Biochemist: A binder has to pay for every polar group it strips of water, and this protein's surface mixes oily side chains with charged ones. How do we cover the first kind while satisfying the second? The target is a DUF6879 domain-containing protein from Amycolatopsis.

The target sequence: MQQVEESEEAGSELSSPTEYLDLMSFKRTSFRLQLLQTYRVRSERAAFEQFIREGTYDVPLDDPRLARQREHLCGGRVLQRVQVVVPPVSDYLRFSFGYFRHFAEAGEDIRILEASRYSAIGLPDHDFVLLDDEVVIKLRHSSEDGQPTSREPLVNVDVAKFRGYRDRALEAAIPFDEYVARLSN

Our 67-residue starting minibinder: MSEEDEEREERKRRLKRELEILRAMMQQLAGFDYDSLGPEEREEFIEEEKRLAENYREAMKAFARLQ

Computed backbone of the complex, before any changes:
């Protein structure tokens, strides 16, 4: 088990069980719908504080999410993500786009769905992950700061409904690189 | 040859995959060093183990009904 040795200096700053659990335990595909404009991710904390203070930051290349993602992509698995954006783009999402650039460059299919389109296509009002086209995990976060509060695998769910949500979200969203290019104009 | 047989096999396959994911999540928690946690964090991990175990039991029940 990999435990960061530096945790002794920040002793009690540990991920919640929700943040600790690895949602990347799948064999073929993963799709995630992200609705919040802010998420609290412990491994991002120092970089996000730098971004707020200085307007820029260096993505920490030792973030385990980067290594885990590369492992899946090298194994031929498909990773997809749709992030809903409510204009104007939040400070957190501007920060998160730095990570998105790394994820997308490695091969993750990241797309942006503007809130007006989200509202028009009948998507659920919660984040979820669909693994291997067969397993739905409902994700809950604090509305106050976006801290993960639960990951609930749904038993006996109508999986076809969530496949429909995924397909509609992907169709209505635009590639991350295209979205960012539009912001530069 | 029955459509009912095909639907049952699909549901079994899905539940089997769900059980695999739940087991992996439970194994991740079991491997964590609980001594590294403060009291509040330890309680959160224990509660999550309970939730995963409940979900696992529900998935097992659903799977058993398809046997």
């Amino acid at each position: 088990m990999q435990q960061v040795e530096e945790s002794e200096e920040a002793g009690s700053e540990l991920s919640s069980p929700t943040e600790y659990l690895d949602l990347m335990s799948f064999k073929r595909t993963s799709f995630r719908l992200q609705l919040l404009q802010t998420y609290r991710v412990r491994s991002e904390r120092a970089a996000f504080e730098q971004f707020i203070r200085e307007g820029t930051y260096d993505v920490p290349l030792d973030d385990p999410r980067l290594a885990r993602q590369r492992e899946h992509l090298c194994g031929g698995r498909v990773l997809q993500r749709v992030q809903v954006v409510v204009p104007p783009v939040s400070d957190y999402l501007r920060f998160s786009f730095g990570y998105f650039r790394h994820f997308a460059e490695a091969g993750e299919d990241i797309r942006i769905l503007e809130a007006s389109r989200y509202s028009a296509i009948g998507l659920p009002d919660h984040d979820f992950v669909l693994l291997d086209d067969e397993v739905v995990i409902k994700l809950r976060h604090s509305s106050e700061d976006g801290q993960p509060t639960s990951r609930e695998p749904l038993v006996n769910v109508d999986v076809a409904k969530f496949r429909g949500y995924r397909d509609r979200a992907l169709e209505a969203a635009i590639p991350f690189d295209e979205y960012v290019a539009r912001l530069s104009n | 040859m029955s459509e009912e047989d095909e639907e049952r096999e699909e549901r079994k396959r899905r539940l089997k995959r769900e059980l695999e994911i739940l087991r992996a999540m439970m194994q991740q928690l079991a491997g964590f060093d609980y001594d590294s946690l403060g009291p509040e964090e330890r309680e959160e991990f224990i509660e999550e183990e309970k939730r995963l175990a409940e979900n696992y039991r529900e998935a097992m029940k659903a799977f058993a009904r398809l046997q």

Structural biologist: Every structure and binding effect here is a computed prediction, with no experimental measurement behind it. The starting design has no reliably placed pose. Each trial mutates the baseline, meaning the best binder so far.

Biochemist: I need something at least as good as that baseline. Does R17->M/I21->F/Q28->F, in the first helix, clear the bar?

Structural biologist: No, it is predicted to fall short. The helix gets greasier, but neither design docks convincingly, so contacts can't tell us why.

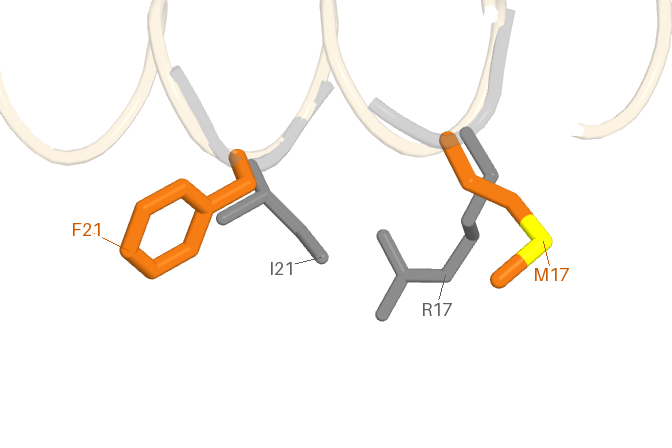
I21->F and R17->M, with the old binder laid onto the new pose and no target residue near enough to draw; close-ups show old side chains gray, new ones orange and target residues blue. The close-ups each come from a single predicted structure, whose polar contacts are dashed; the text counts only contacts that most of the models share.

Biochemist: What does R13->S/E48->I do to complex formation?

Structural biologist: It is predicted to be disfavoured. Each helix gives up a charge, and there is still no dependable pose to interpret.

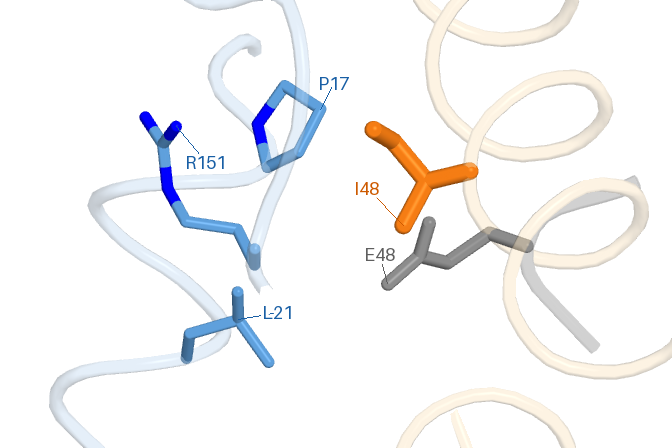
E48->I with target P17, L21 and R151.

Biochemist: Should N55->K, in the second helix, go into affinity maturation?

Structural biologist: Yes, it seems to boost predicted binding, and it becomes the baseline. A definite pose appears, with K55 lying against target E152 and V155 and forming a salt bridge to E152. Lysine offers a longer hydrocarbon stem than asparagine and a positive tip, which probably suits an acid beside a valine.

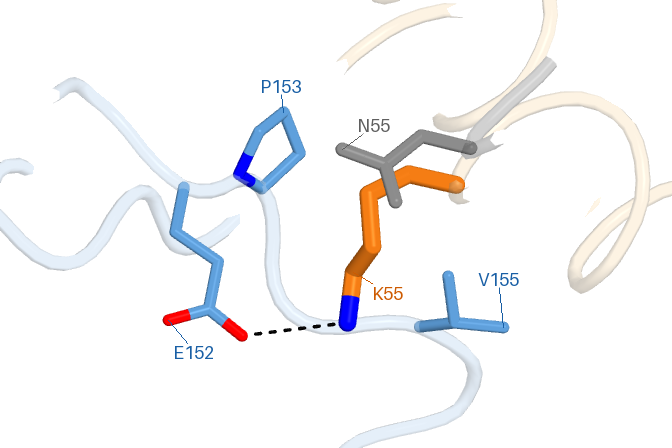
N55->K with target E152, P153 and V155.

Biochemist: Does I21->M/F32->L/L37->F cost us anything?

Structural biologist: Yes, a great deal of predicted binding is lost, along with a reliable pose. In the baseline, I21 rests on target L131 and V135, and the loop residue F32 on target L14 and Y20; L37 has no steady partner. Two hydrophobic contacts are reshaped together, and either could matter.

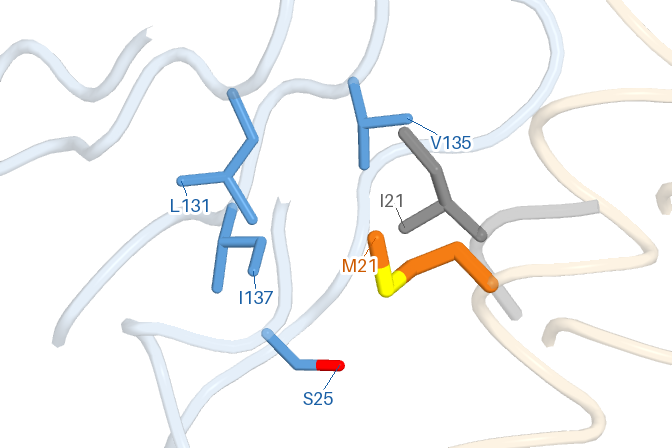
I21->M with target S25, L131, V135 and I137.

Biochemist: Up, down or flat for L22->I/R57->A?

Structural biologist: Sharply up in the prediction, so both mutations stay. Position 22, in the first helix, meets target P153 with either side chain, and position 57, in the second, has no stable contact. Binder R11 even loses a hydrogen bond to target N156. The contacts don't explain the gain.

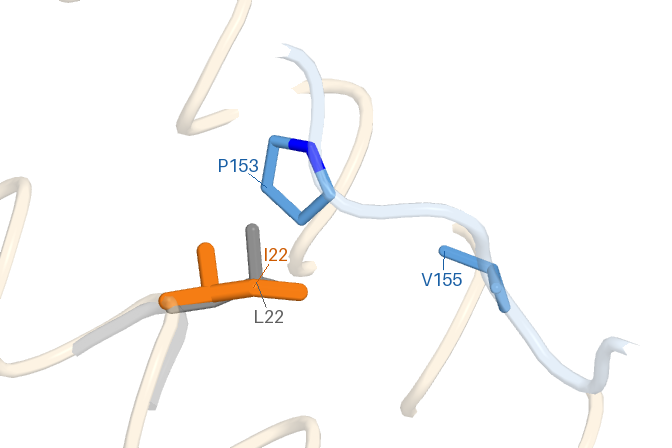
L22->I with target P153 and V155.

Biochemist: Does R17->A/E41->S at least match the new baseline?

Structural biologist: No, it is predicted to fall far short, and the pose becomes uncertain. Baseline R17 makes a salt bridge with target D132, hydrogen-bonds to the S25 backbone and touches V135 and the like-charged K27. Binder E41, in the second helix, lies on target L14 and S15 and bonds to the S15 backbone. Both ends of the interface lose polar contacts, so neither mutation can be singled out.

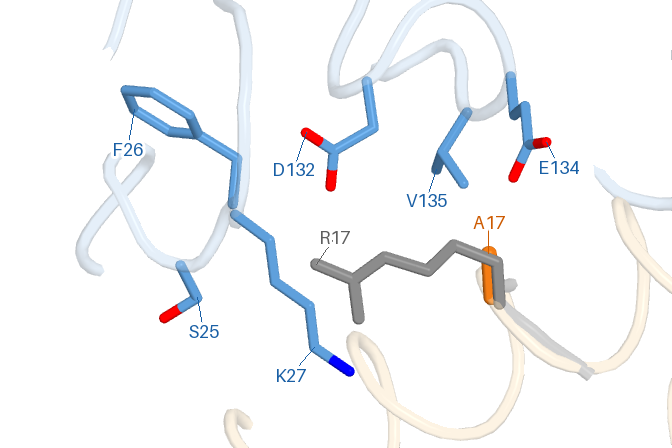
R17->A, laid onto the earlier pose, with target S25, F26, K27, D132, E134 and V135.

Biochemist: What is the outlook for the complex with L29->R/F45->W?

Structural biologist: Its formation is predicted to be strongly disfavoured, with no trustworthy pose. Baseline L29, in the first helix, covers target P17 and L21, while F45, in the second, touches target S15, S16, P17 and Y20. A charge on that oily patch could be costly, as could the bulkier ring.

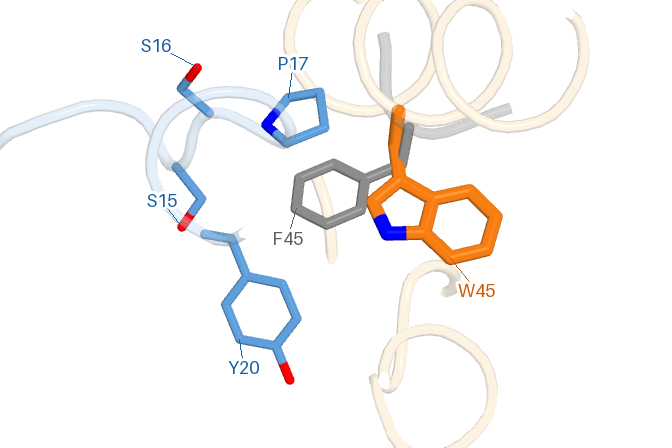
F45->W, laid onto the earlier pose, with target S15, S16, P17 and Y20.

Biochemist: Does E41->F belong in the maturation round?

Structural biologist: No, it seems to undermine predicted binding severely. The binder docks differently, with F41 against target L139, H141, P148, S150 and R151 instead of L14 and S15. Phenylalanine cannot make glutamate's hydrogen bond, which may help unsettle the earlier pose.

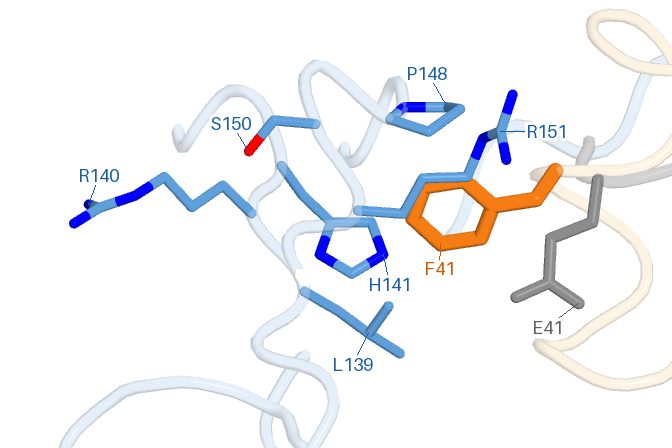
E41->F, with the old binder laid onto the new pose, beside target L139, H141, P148, S150 and R151.

Biochemist: Is there a price for E18->Q/E48->Q?

Structural biologist: No, the pair gains predicted binding and is kept. Position 18, in the first helix, stays on target V135 and V155, while its backbone partner switches from N156 to V155. Q48 keeps target L21, leaves P17 and bonds to the R151 backbone. Neutral amides are cheaper to bury than carboxylates and can donate hydrogen bonds, which may be the advantage. Nearby, binder E44 gains bonds to target S16 and T18, and binder F32 reaches P17, now F45's only partner.

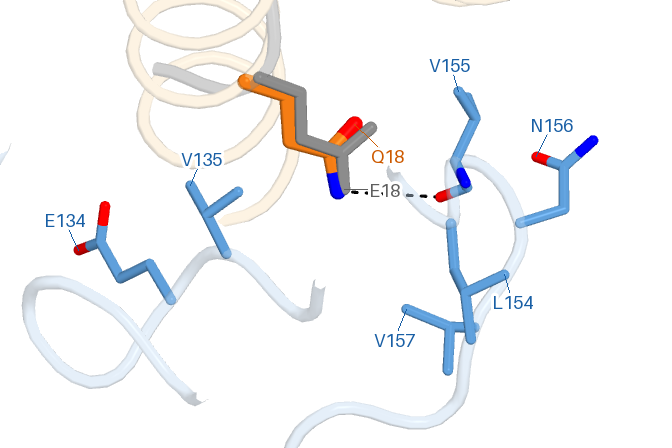
E18->Q with target V135, V155 and N156.

Biochemist: Which way does L37->M move binding: up, down or flat?

Structural biologist: Flat, as modelled, so the baseline stands. In the loop, methionine settles against target P17, which leucine only grazes. Binder E44 trades a bond to the target T18 backbone for one to Q147, and the added contacts bring no clear benefit.

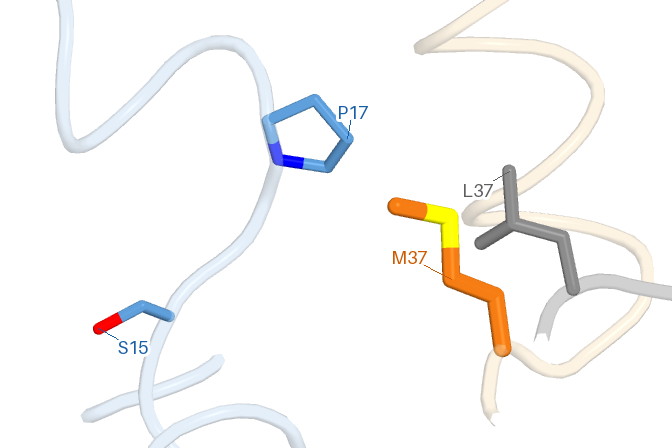
L37->M with target S15 and P17.

Biochemist: Is M25->I/F45->T as good as the baseline or better?

Structural biologist: No, it is predicted to be far weaker. M25 reaches from the first helix to target L21, R151 and P153, whereas isoleucine keeps only L21. T45 still touches target P17, but binder Q18 and E44 each lose a hydrogen bond, and F32 leaves target Y20. I suspect the shorter reach at 25, though it isn't tested alone.

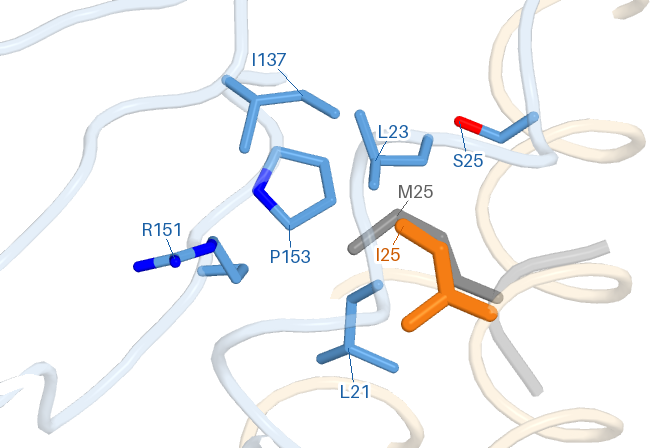
M25->I with target L21, R151 and P153.

Biochemist: How does the complex fare with S36->K?

Structural biologist: Its formation is predicted to be essentially unaffected, and we keep serine. Neither side chain holds the target from this loop position. Contacts shift elsewhere, with binder E44 swapping target S16 for a salt bridge to target R42, to no net effect.

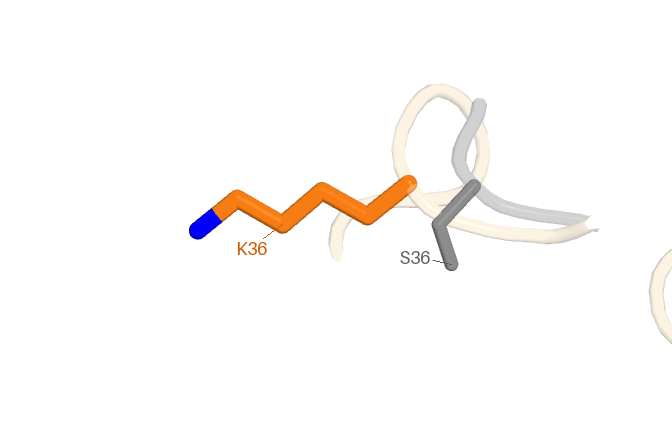
S36->K, with no target residue near enough to draw.

Biochemist: Would you take R11->L/L37->M/K61->R into maturation?

Structural biologist: No, it seems to weaken predicted binding. In this baseline R11, early in the first helix, again hydrogen-bonds to target N156, which leucine cannot do. Position 37 only brushes target P17, and 61, in the second helix, has no steady partner either way. Binder R14 also leaves target E134, and E44 exchanges its target T18 bonds for the R42 salt bridge. Since L37->M alone is neutral, suspicion falls mainly on R11->L.

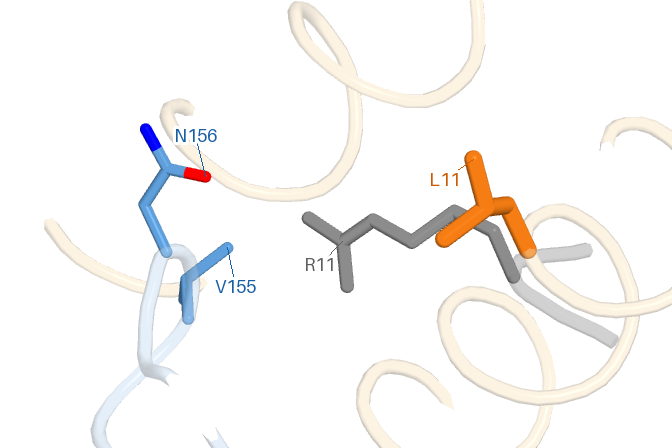
R11->L with target V155 and N156.

Biochemist: Do we give anything up with F45->H?

Structural biologist: No, predicted binding holds, and the baseline is unchanged. Histidine sits on target P17 as phenylalanine does, so this contact apparently tolerates a smaller, more polar ring.

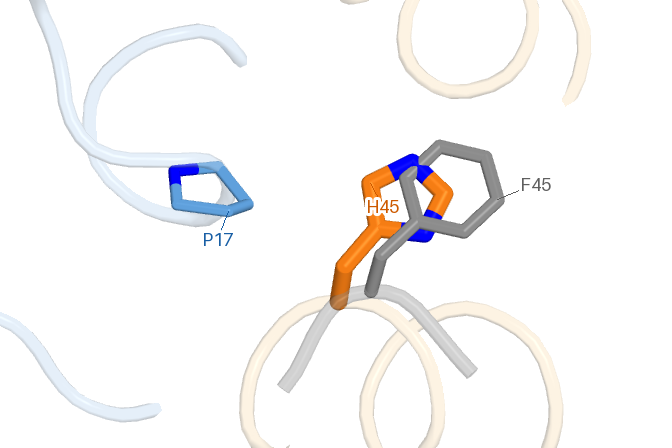
F45->H with target P17.

Biochemist: And L19->M/I21->V/E41->D: up, down or flat?

Structural biologist: Up, by prediction, and all three carry forward. Position 19, in the first helix, has no lasting target contact in either form. V21 keeps target L131 and V135 while dropping isoleucine's contact with S25. D41 stays on target P17 and adds a salt bridge to target R42. That bridge is a plausible source of the gain, but the mutations come together.

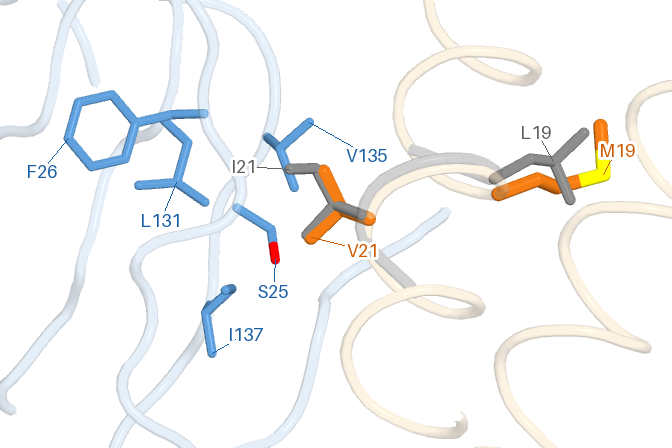
I21->V and L19->M with target S25, L131, V135 and I137.

Biochemist: Does I22->M/Q48->Y meet that standard?

Structural biologist: No, it is predicted to miss by a wide margin. M22 still touches target P153, and Y48 keeps target L21 and the R151 backbone bond while adding P17. However, binder Q28 shifts from target Y20 toward D22, losing a hydrogen bond, and D41 comes off P17. The larger ring may be displacing its neighbours, though methionine could contribute.

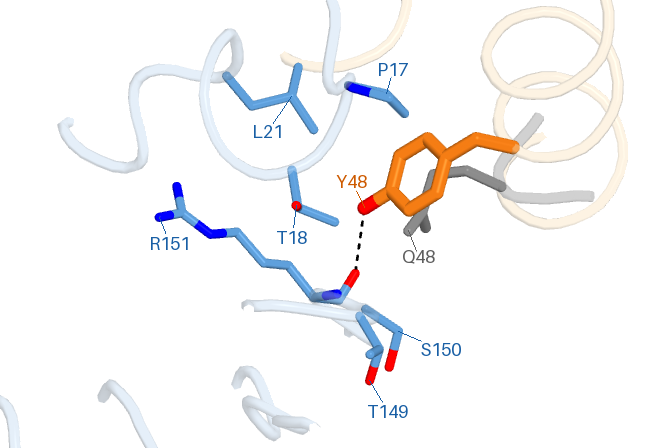
Q48->Y with target P17, L21 and R151.

Biochemist: What do you expect of complex formation with F45->A/K50->N?

Structural biologist: Little predicted change, so neither is adopted. Even alanine touches target P17, position 50 in the same helix has no steady contact before or after, and binder Q48 picks up target S150. The ring at 45 looks dispensable here, which strengthens my suspicion of M25->I in the earlier pair.

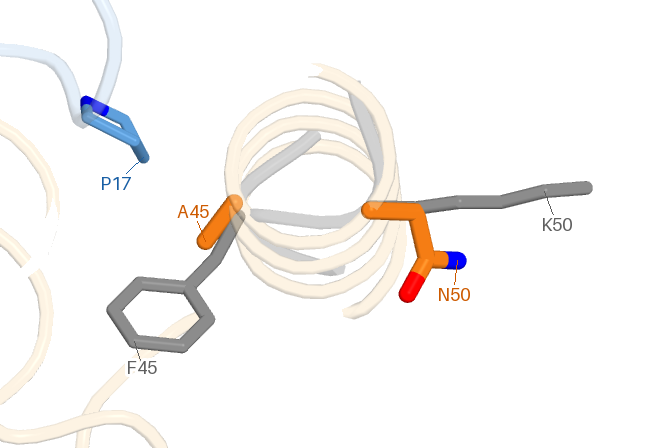
F45->A and K50->N with target P17.

Biochemist: Should R17->A/A24->S/L37->M go forward for maturation?

Structural biologist: It's optional; predicted binding seems unaffected, so the baseline stays. A17 loses the target D132 salt bridge and only skims E134 and V135. In the same helix, S24 hydrogen-bonds to target S25, which alanine merely brushes, while position 37 still grazes P17. The new bond may compensate, or the bridge may matter little. Either way R17 is not indispensable here, which hints that E41->S contributes to the earlier collapse.

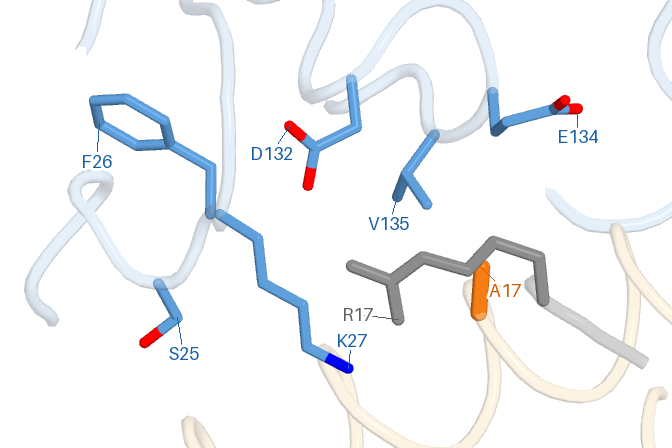
R17->A with target S25, K27, D132, E134 and V135.

Biochemist: Where does that leave us?

Structural biologist: The best design carries E18->Q/L19->M/I21->V/L22->I/E41->D/E48->Q/N55->K/R57->A. It is predicted to bind far better than the start, with a confidently modelled interface.

Its sequence is: MSEEDEEREERKRRLKRQMEVIRAMMQQLAGFDYDSLGPEDREEFIEQEKRLAEKYAEAMKAFARLQ

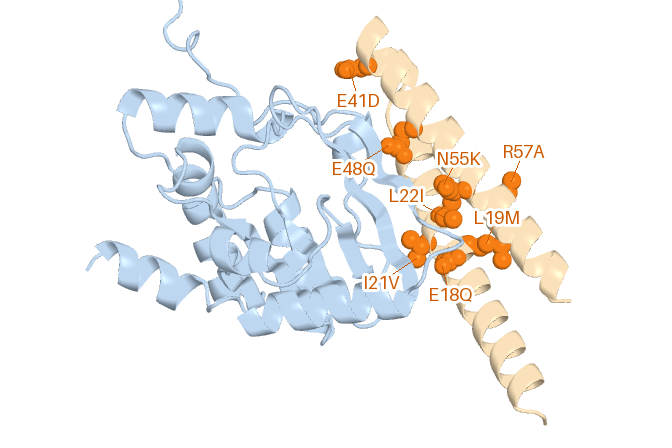
The whole final complex, with the target pale blue, the binder pale orange and side chains that differ from the start as orange spheres.

Biochemist: So what does this target want from a binder?

Structural biologist: The predictions favour a nonpolar centre: binder V21 on target L131 and V135, I22 and L52 on P153, M25 spanning L21 to P153, and L29 and F32 around P17. Around it they favour a positive K55 against target E152, an acid at 41 near target R42, and neutral amides at 18 and 48. Binder Q28 and E44 add hydrogen bonds along target T18 to D22, and binder E20 pairs with target K27.

Binder positions 36, 37, 45 and 50 tolerate some change. The clearest thing to avoid is phenylalanine at 41. Bulkier residues at 21 or 48, a branched residue at 25, a charge at 29 and leucine at 11 also look unfavourable in the predictions, though each appears only alongside other mutations.